A binder for this site has to cover a leucine-rich helical surface while accommodating the acidic and basic side chains scattered around it. Burying nonpolar surface is usually favorable, but burying a charge without a partner is costly. The target is an SCP2 sterol-binding domain-containing protein from Sporolactobacillaceae, and the binder is an 80-residue, three-helix minibinder. All structures and binding effects described here are computed, not measured.

Target sequence: MLRERSEHFIDALSQKPSLTPLYKNRRFTVEIQDGYERVWIELADGKCRLLDTEPLEVDITVSGDAQMIETLMDGRERMLLMDEEGRLEVDGTLRNLLALESLFVLTGDEADSWHHRA

Starting binder, the first lead: MSNKEERKNYRGYAPYLDRALPAIRKIAEEEGRPLTDAQLAFAHFFFHDKWLESGGGNPDYEATEEDLEEILKEYEEELE

Folding the sequences together gives this model.
């Protein structure tokens, strides 16, 4: 489930080269866990890939139950709002979190939803 | 100290962003140059940097045509 969603996100991102400025000159590694699985995603040099092993350093951590992780990765709600409401727990610098939030929203089911405030 | 301290400043940033992004979008539309979603997302970084430079918030900050030109220039530079 989480690994398949991560592969879907990576594929969706590869189909949208206009989003490359959000991560081209950045390098950050994301750990996502849903209580059953953990995945690591690396964004660097205009590329996004799923890592096979735990990296030495992680820049962002995201944890939540499987339903909340699904909501996040489908881009249906803003990550930082979900964190503020206690539906996710996220850690990272604000700039990296804003980049990741934008990538989930803009590759998700509701690409224009980041204007949306609950 | 963790990155949580920087995220605590997010509460002050969200109201600032809610004003600045619609304003820059309106400026672009009035000039016949509507922003794409990707360009609007990239504008987050521009306004986040302005917010940090102001010491955690300038509630009176207003987006300008100069901001629009800088955002688009930087976006195109990163697109390559």
């Amino acid at each position: 489930m989480l690994r398949e969603r991560s592969e879907h996100f990576i594929d969706a991102l590869s189909q949208k080269p206009s989003l490359t400025p959000l991560y081209k000159n950045r390098r950050f590694t994301v750990e996502i866990q849903d209580g059953y699985e953990r995945v690591w995603i690396e964004l660097a040099d205009g590329k996004c890939r799923l890592l096979d092993t735990e990296p030495l350093e992680v820049d962002i951590t995201v944890s939540g139950d499987a339903q909340m992780i699904e909501t996040l990765m489908d881009g249906r709600e803003r990550m930082l709002l979900m964190d503020e409401e206690g539906r996710l727990e996220v850690d990272g610098t604000l700039r990296n979190l804003l980049a990741l939030e934008s990538l989930f929203v803009l590759t998700g089911d509701e690409a224009d939803s980041w204007h949306h405030r609950a | 100290m963790s990155n949580k301290e920087e995220r605590k400043n997010y509460r002050g940033y969200a109201p600032y962003l809610d004003r600045a992004l619609p304003a820059i979008r309106k400026i672009a539309e009035e000039e016949g140059r509507p922003l794409t979603d990707a360009q609007l997302a990239f504008a987050h970084f521009f306004f986040h940097d302005k917010w940090l430079e102001s010491g955690g918030g300038n509630p009176d900050y207003e987006a300008t045509e100069e901001d629009l030109e800088e955002i688009l220039k930087e976006y195109e530079e990163e697109l390559e």

## Trial 1: N3→K + H44→F

N3, on binder helix 1, lies against the target's G92 and T93, while H44, on helix 2, touches target W114. Together the substitutions are predicted to be neutral. K3 forms a salt bridge with D91 but leaves T93, and F44 adds contact with L98. These gains may be offset, since binder Y13 slips off L98. Neither substitution is kept.

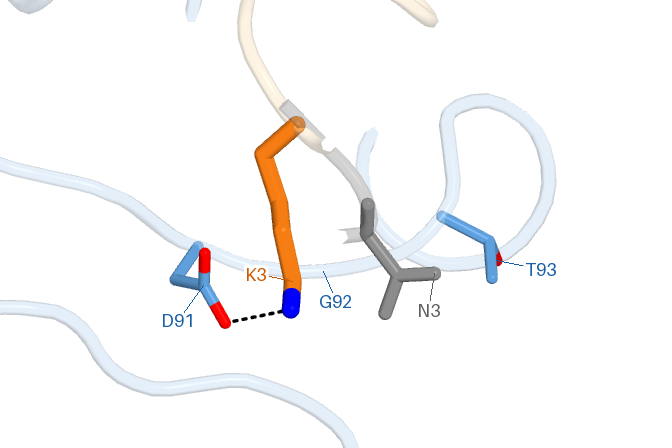
N3→K near target D91, G92 and T93, with the old side chain gray, the new one orange and target residues blue. These views use one predicted model apiece and draw its polar contacts as dashes; only those that persist from model to model count as bonds in the text.

## Trial 2: R7→N + F45→D

Binder R7 hydrogen-bonds to the backbone of target V90, and F45 sits among target L22, R95, L98 and A99. Computed binding goes down, and the pair is dropped. The modelled pose is too uncertain to read contacts from. Placing a carboxylate against leucines is a plausible cause, but the shorter side chain at position 7 could also contribute.

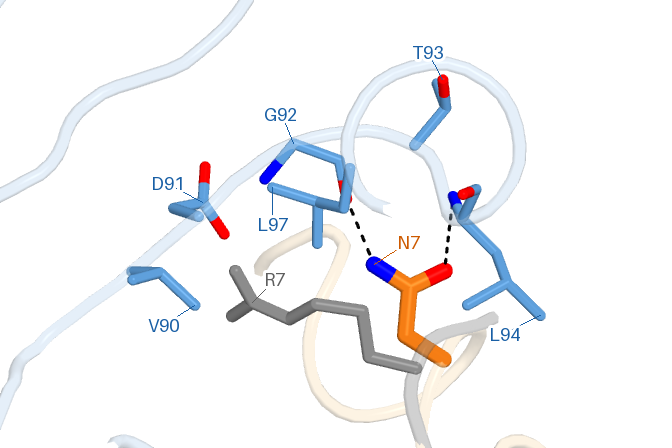
R7→N beside the target stretch from V90 to L94, plus L97.

## Trial 3: H44→F

This time the binder's H44, which touches target W114, changes alone. Predicted affinity holds steady, so histidine stays. The phenyl ring rests on L98 instead of W114, apparently trading one contact for another of similar value.

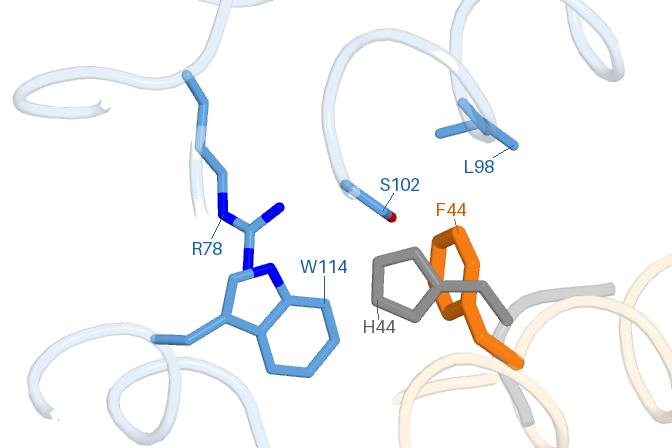
H44→F among target R78, L98, S102 and W114.

## Trial 4: N3→K + A41→Y

Binder N3 borders target G92 and T93, and the small A41 on helix 2 reaches only target L22. The variant scores level with the current lead and is set aside. K3 touches just G92, while Y41 spreads across L22, S102, V105 and L106. There is evidently room at position 41, though filling it with a ring brings no net gain in this pairing.

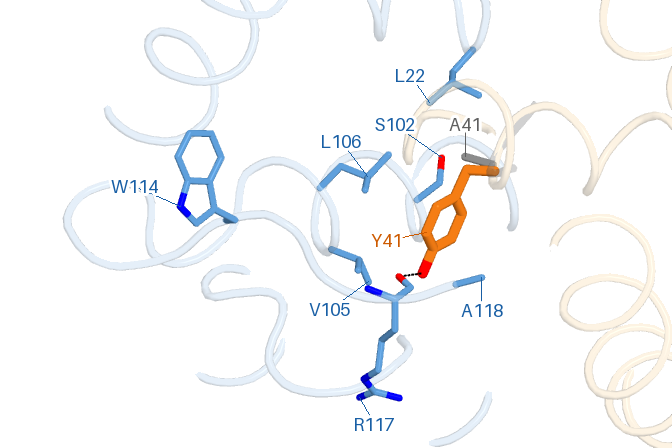
A41→Y with target residues including L22, S102, V105 and L106.

## Trial 5: H48→A

On binder helix 2, H48 lies across target L94, R95 and L98. Trimming it is predicted to be neutral, and the current lead stands. A48 only grazes L98, so the histidine's contacts seem to contribute little in this background.

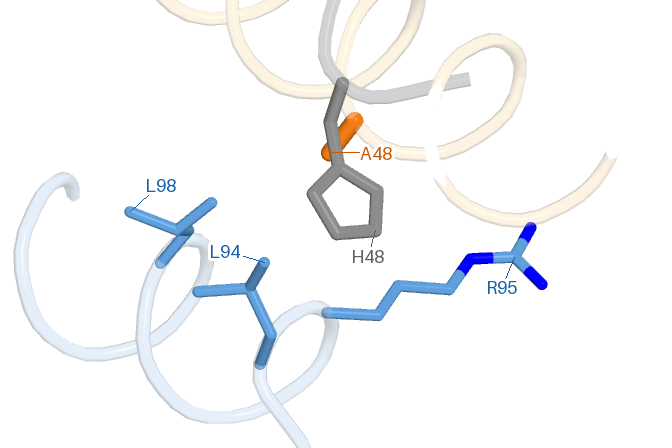
H48→A facing target L94, R95 and L98.

## Trial 6: D37→P + A41→E

Binder D37 touches target L106 and sits close to the like-charged D112, while A41 contacts L22. Predicted affinity rises, and this variant becomes the current lead. P37 rests on W114. E41 lies along L22, S102 and L106, hydrogen-bonds to S102 and forms a salt bridge with target R78.

Glutamate probably suits this spot because its methylenes can meet the leucines while its tip finds polar partners. Removing the repulsion at position 37 may also help, and the two effects cannot be separated.

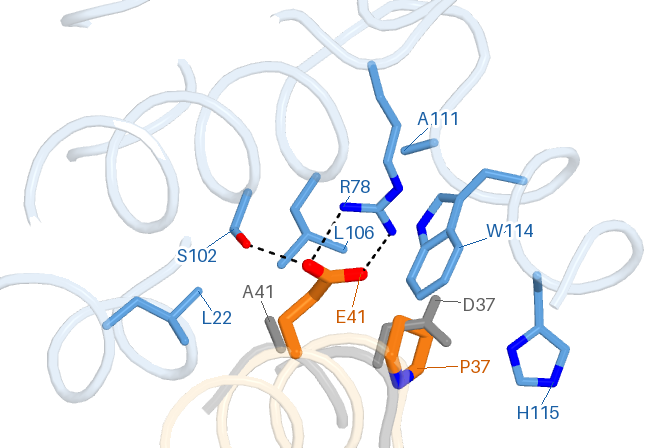
A41→E and D37→P with target residues including L22, R78, S102, L106 and W114.

## Trial 7: H44→K + F45→L

In the current lead, H44 only brushes target L98, and F45 contacts L22, L98 and A99. Computed binding goes up, so both substitutions carry forward. K44 lies on L98, hydrogen-bonds to that residue's backbone and to S102, and pairs with E101. L45 retains the phenylalanine's partners and adds R95.

The lysine's polar network plausibly outweighs the nearby positive charge of target R78, though a better fit by leucine could account for some or all of the gain.

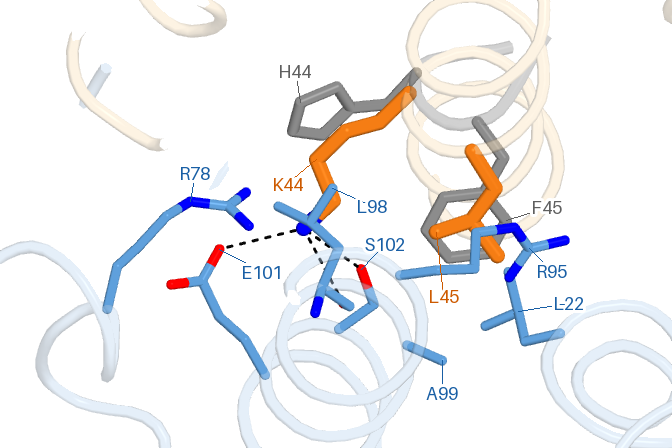
F45→L and H44→K with target L22, R78, R95, L98, A99, E101 and S102.

## Trial 8: Y10→P + K44→R

Y10, on binder helix 1, covers target L80 and L94, while K44 engages L98, E101 and S102. Predicted affinity is essentially unchanged, and the pair is not adopted. P10 scarcely reaches L94. R44 gives up L98 but preserves the bonds to E101 and S102, which suggests that either long basic side chain can serve here.

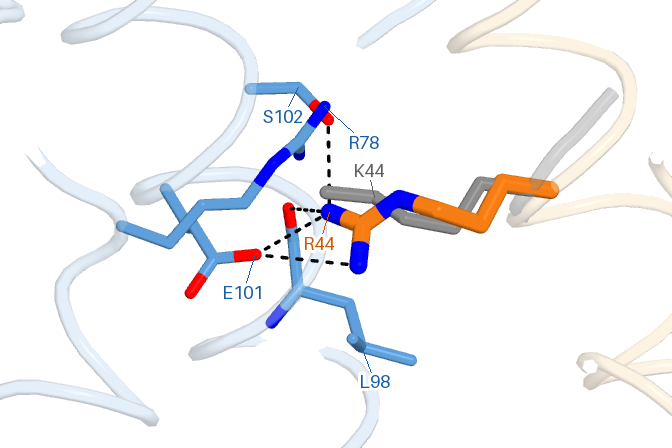
K44→R beside target R78, L98, E101 and S102.

## Trial 9: P37→N

Binder P37, early in helix 2, now touches target H115. Asparagine scores about the same, so proline remains. N37 contacts W114 and H115 and hydrogen-bonds to the latter. Proline's ring therefore looks dispensable, and what the two residues share is the absence of a negative charge.

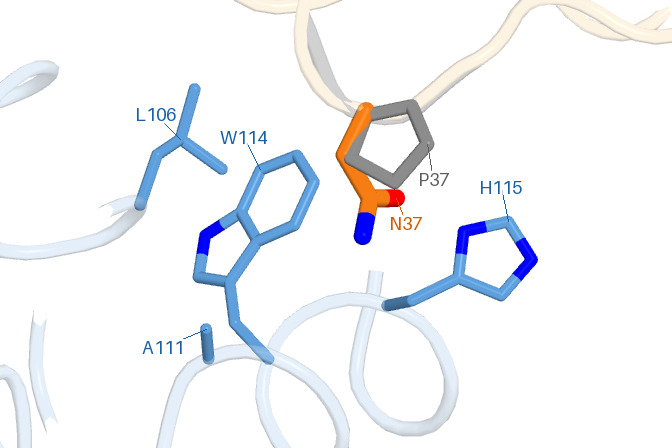
P37→N near target L106, A111, W114 and H115.

## Trial 10: Y10→S

This substitution removes the binder ring that lies on target L80 and L94. It is predicted to be neutral and is not kept. S10 has no lasting contact with the target, while binder R7 gains a hydrogen bond to the G92 backbone. As with proline, the tyrosine's packing appears expendable or easily compensated.

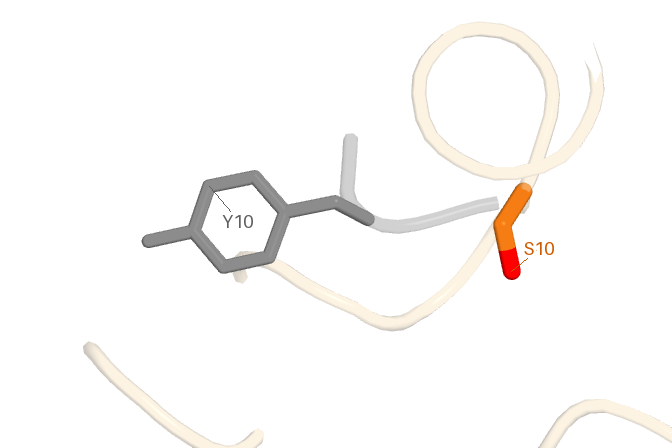
Y10→S, with the old binder superimposed on the new pose and no target residue near enough to draw.

## Trial 11: R11→K

R11, on binder helix 1, makes only glancing contact with target E84. Computed binding hardly moves, and arginine stays. K11 meets E84 just as lightly, as might be expected when a marginal contact keeps its charge.

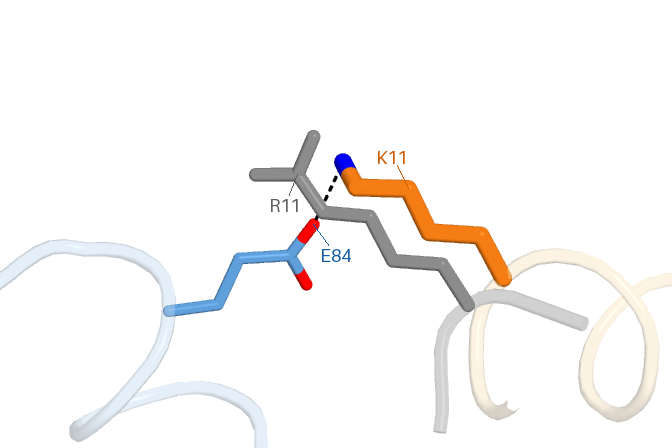
R11→K next to target E84.

## Trial 12: A20→M + E78→L

Binder A20, on helix 1, has no persistent target contact. Binder E78, on helix 3, touches target P21, hydrogen-bonds to N25 and makes a backbone hydrogen bond with K24. The variant scores above the current lead and replaces it.

L78 loses the N25 bond but keeps the backbone one, and nestles against both P21 and K24. Leucine may suit the proline ring and the lysine's hydrocarbon stem better than a carboxylate does. M20 also stays off the target, so contacts cannot explain any share it has in the gain.

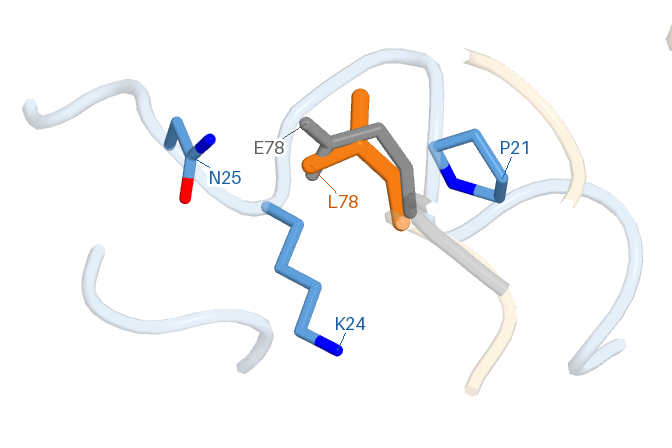
Binder E78→L with target P21, K24 and N25.

## Trial 13: F42→I + D49→Y

On binder helix 2, F42 covers target P21 and L22, and D49 forms a salt bridge with R95. Predicted affinity falls sharply, and both substitutions are discarded. I42 still touches P21 and L22, but Y49 finds no stable partner, and binder L45 loses L22 and R95. Either the broken salt bridge or poorer packing around position 42 could be responsible.

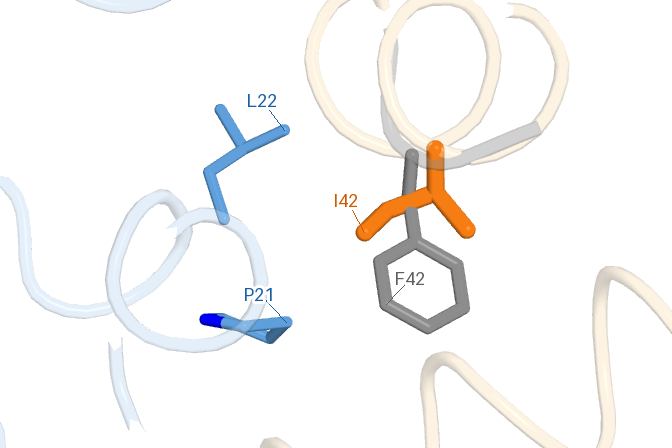
F42→I against target P21 and L22.

## Trial 14: F42→I + H48→E

The same substitution of binder F42, over target P21 and L22, is now paired with one at H48, which contacts L94, R95 and L98. The combination is predicted to be strongly deleterious, leaving the current lead in place. E48 gains a salt bridge with R95, and I42 keeps both partners, yet L45 again loses L22 and R95. An acid beside two leucines may be costly, but suspicion also falls on the recurring isoleucine.

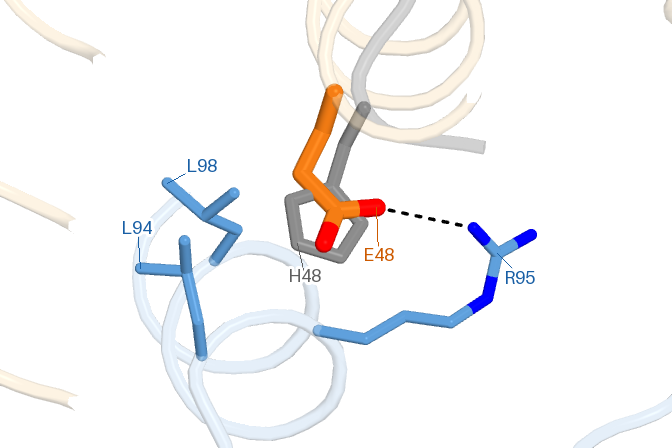
H48→E with target L94, R95 and L98.

## Trial 15: E41→W + L45→Y

Binder E41 bonds to target R78 and S102, while L45 fits among L22, R95, L98 and A99. Computed binding goes down, so neither ring is retained. W41 touches a broad surface including V105, L106 and W114, but lacks the glutamate's salt bridge and hydrogen bond. Y45 reaches R26 and hydrogen-bonds to the backbones of L22 and A99. The added contacts apparently fail to repay the lost polar pairing or possible crowding.

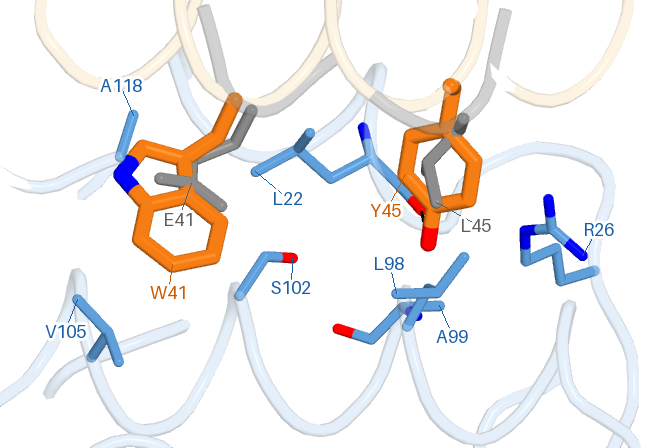
E41→W and L45→Y with target residues including L22, R26, A99, S102 and V105.

## Trial 16: F42→I + L78→F

Both binder residues lie on target P21, with F42 also touching L22 and L78 also engaging K24. This variant scores far below the current lead and is dropped. F78 shifts to P21 and N25, giving up K24, and although I42 keeps its partners, L45 once more leaves L22.

Every variant carrying I42 shows that loss and a steep predicted decline. A β-branched side chain may disturb how helix 2 seats, but the substitution is never tested alone, so this remains an inference.

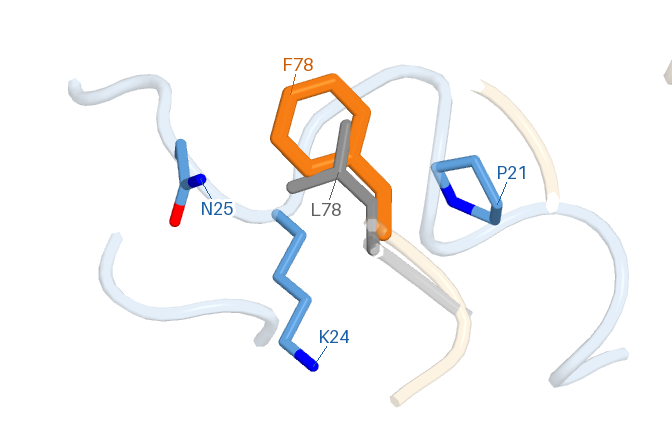
Binder L78→F beside target P21, K24 and N25.

## Trial 17: A14→R

A14, on binder helix 1, makes no consistent contact with the target. Arginine is predicted to be beneficial and joins the current lead. R14 lays its stem against target L81 and forms a salt bridge with E84, while binder E6 gains a hydrogen bond to the L94 backbone. Binder R7 loses a salt bridge with D91, but reaching unused nonpolar surface and an acid with one side chain probably more than compensates.

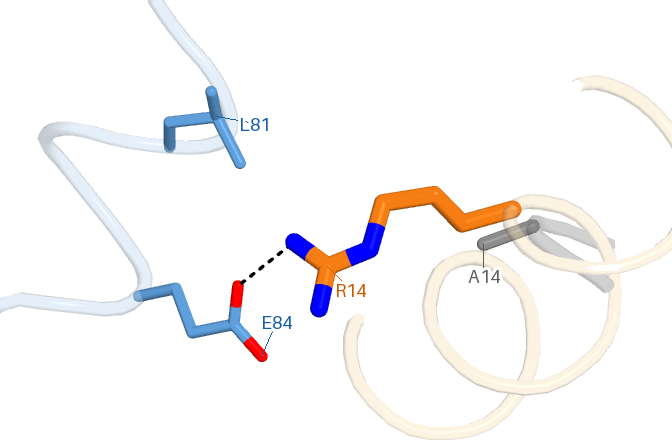
A14→R with target L81 and E84.

## What this target wants from a binder

The best design overall carries A14→R + A20→M + D37→P + A41→E + H44→K + F45→L + E78→L. It scores far above the starting binder, and its interface is predicted with confidence.

Final sequence: MSNKEERKNYRGYRPYLDRMLPAIRKIAEEEGRPLTPAQLEFAKLFFHDKWLESGGGNPDYEATEEDLEEILKEYEELLE

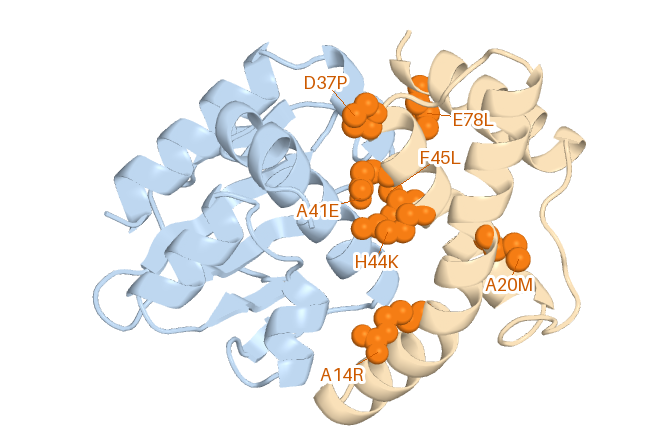
The final complex, with the target pale blue, the binder pale orange and the side chains that differ from the start as orange spheres.

The predictions favor a nonpolar center on binder helix 2, with phenylalanine at 42 over target P21 and L22, and leucine at 45 between L22 and L98. Binder L78 extends that packing to P21 and K24. Around the center, they favor long charged side chains whose stems pack and whose tips pair: binder E41 with target R78 and S102, lysine or arginine at 44 with E101 and S102, and R14 with L81 and E84. Only R14 is shown to help on its own.

Binder positions 3 and 10 look tolerant, as does 37 with either uncharged residue tried. Binder D49 is worth keeping opposite target R95, although its role is not isolated. The predictions argue against isoleucine at 42 and, more tentatively, against an acid at 45 or large rings at both 41 and 45. Extra contacts alone are a poor guide to predicted affinity at this site.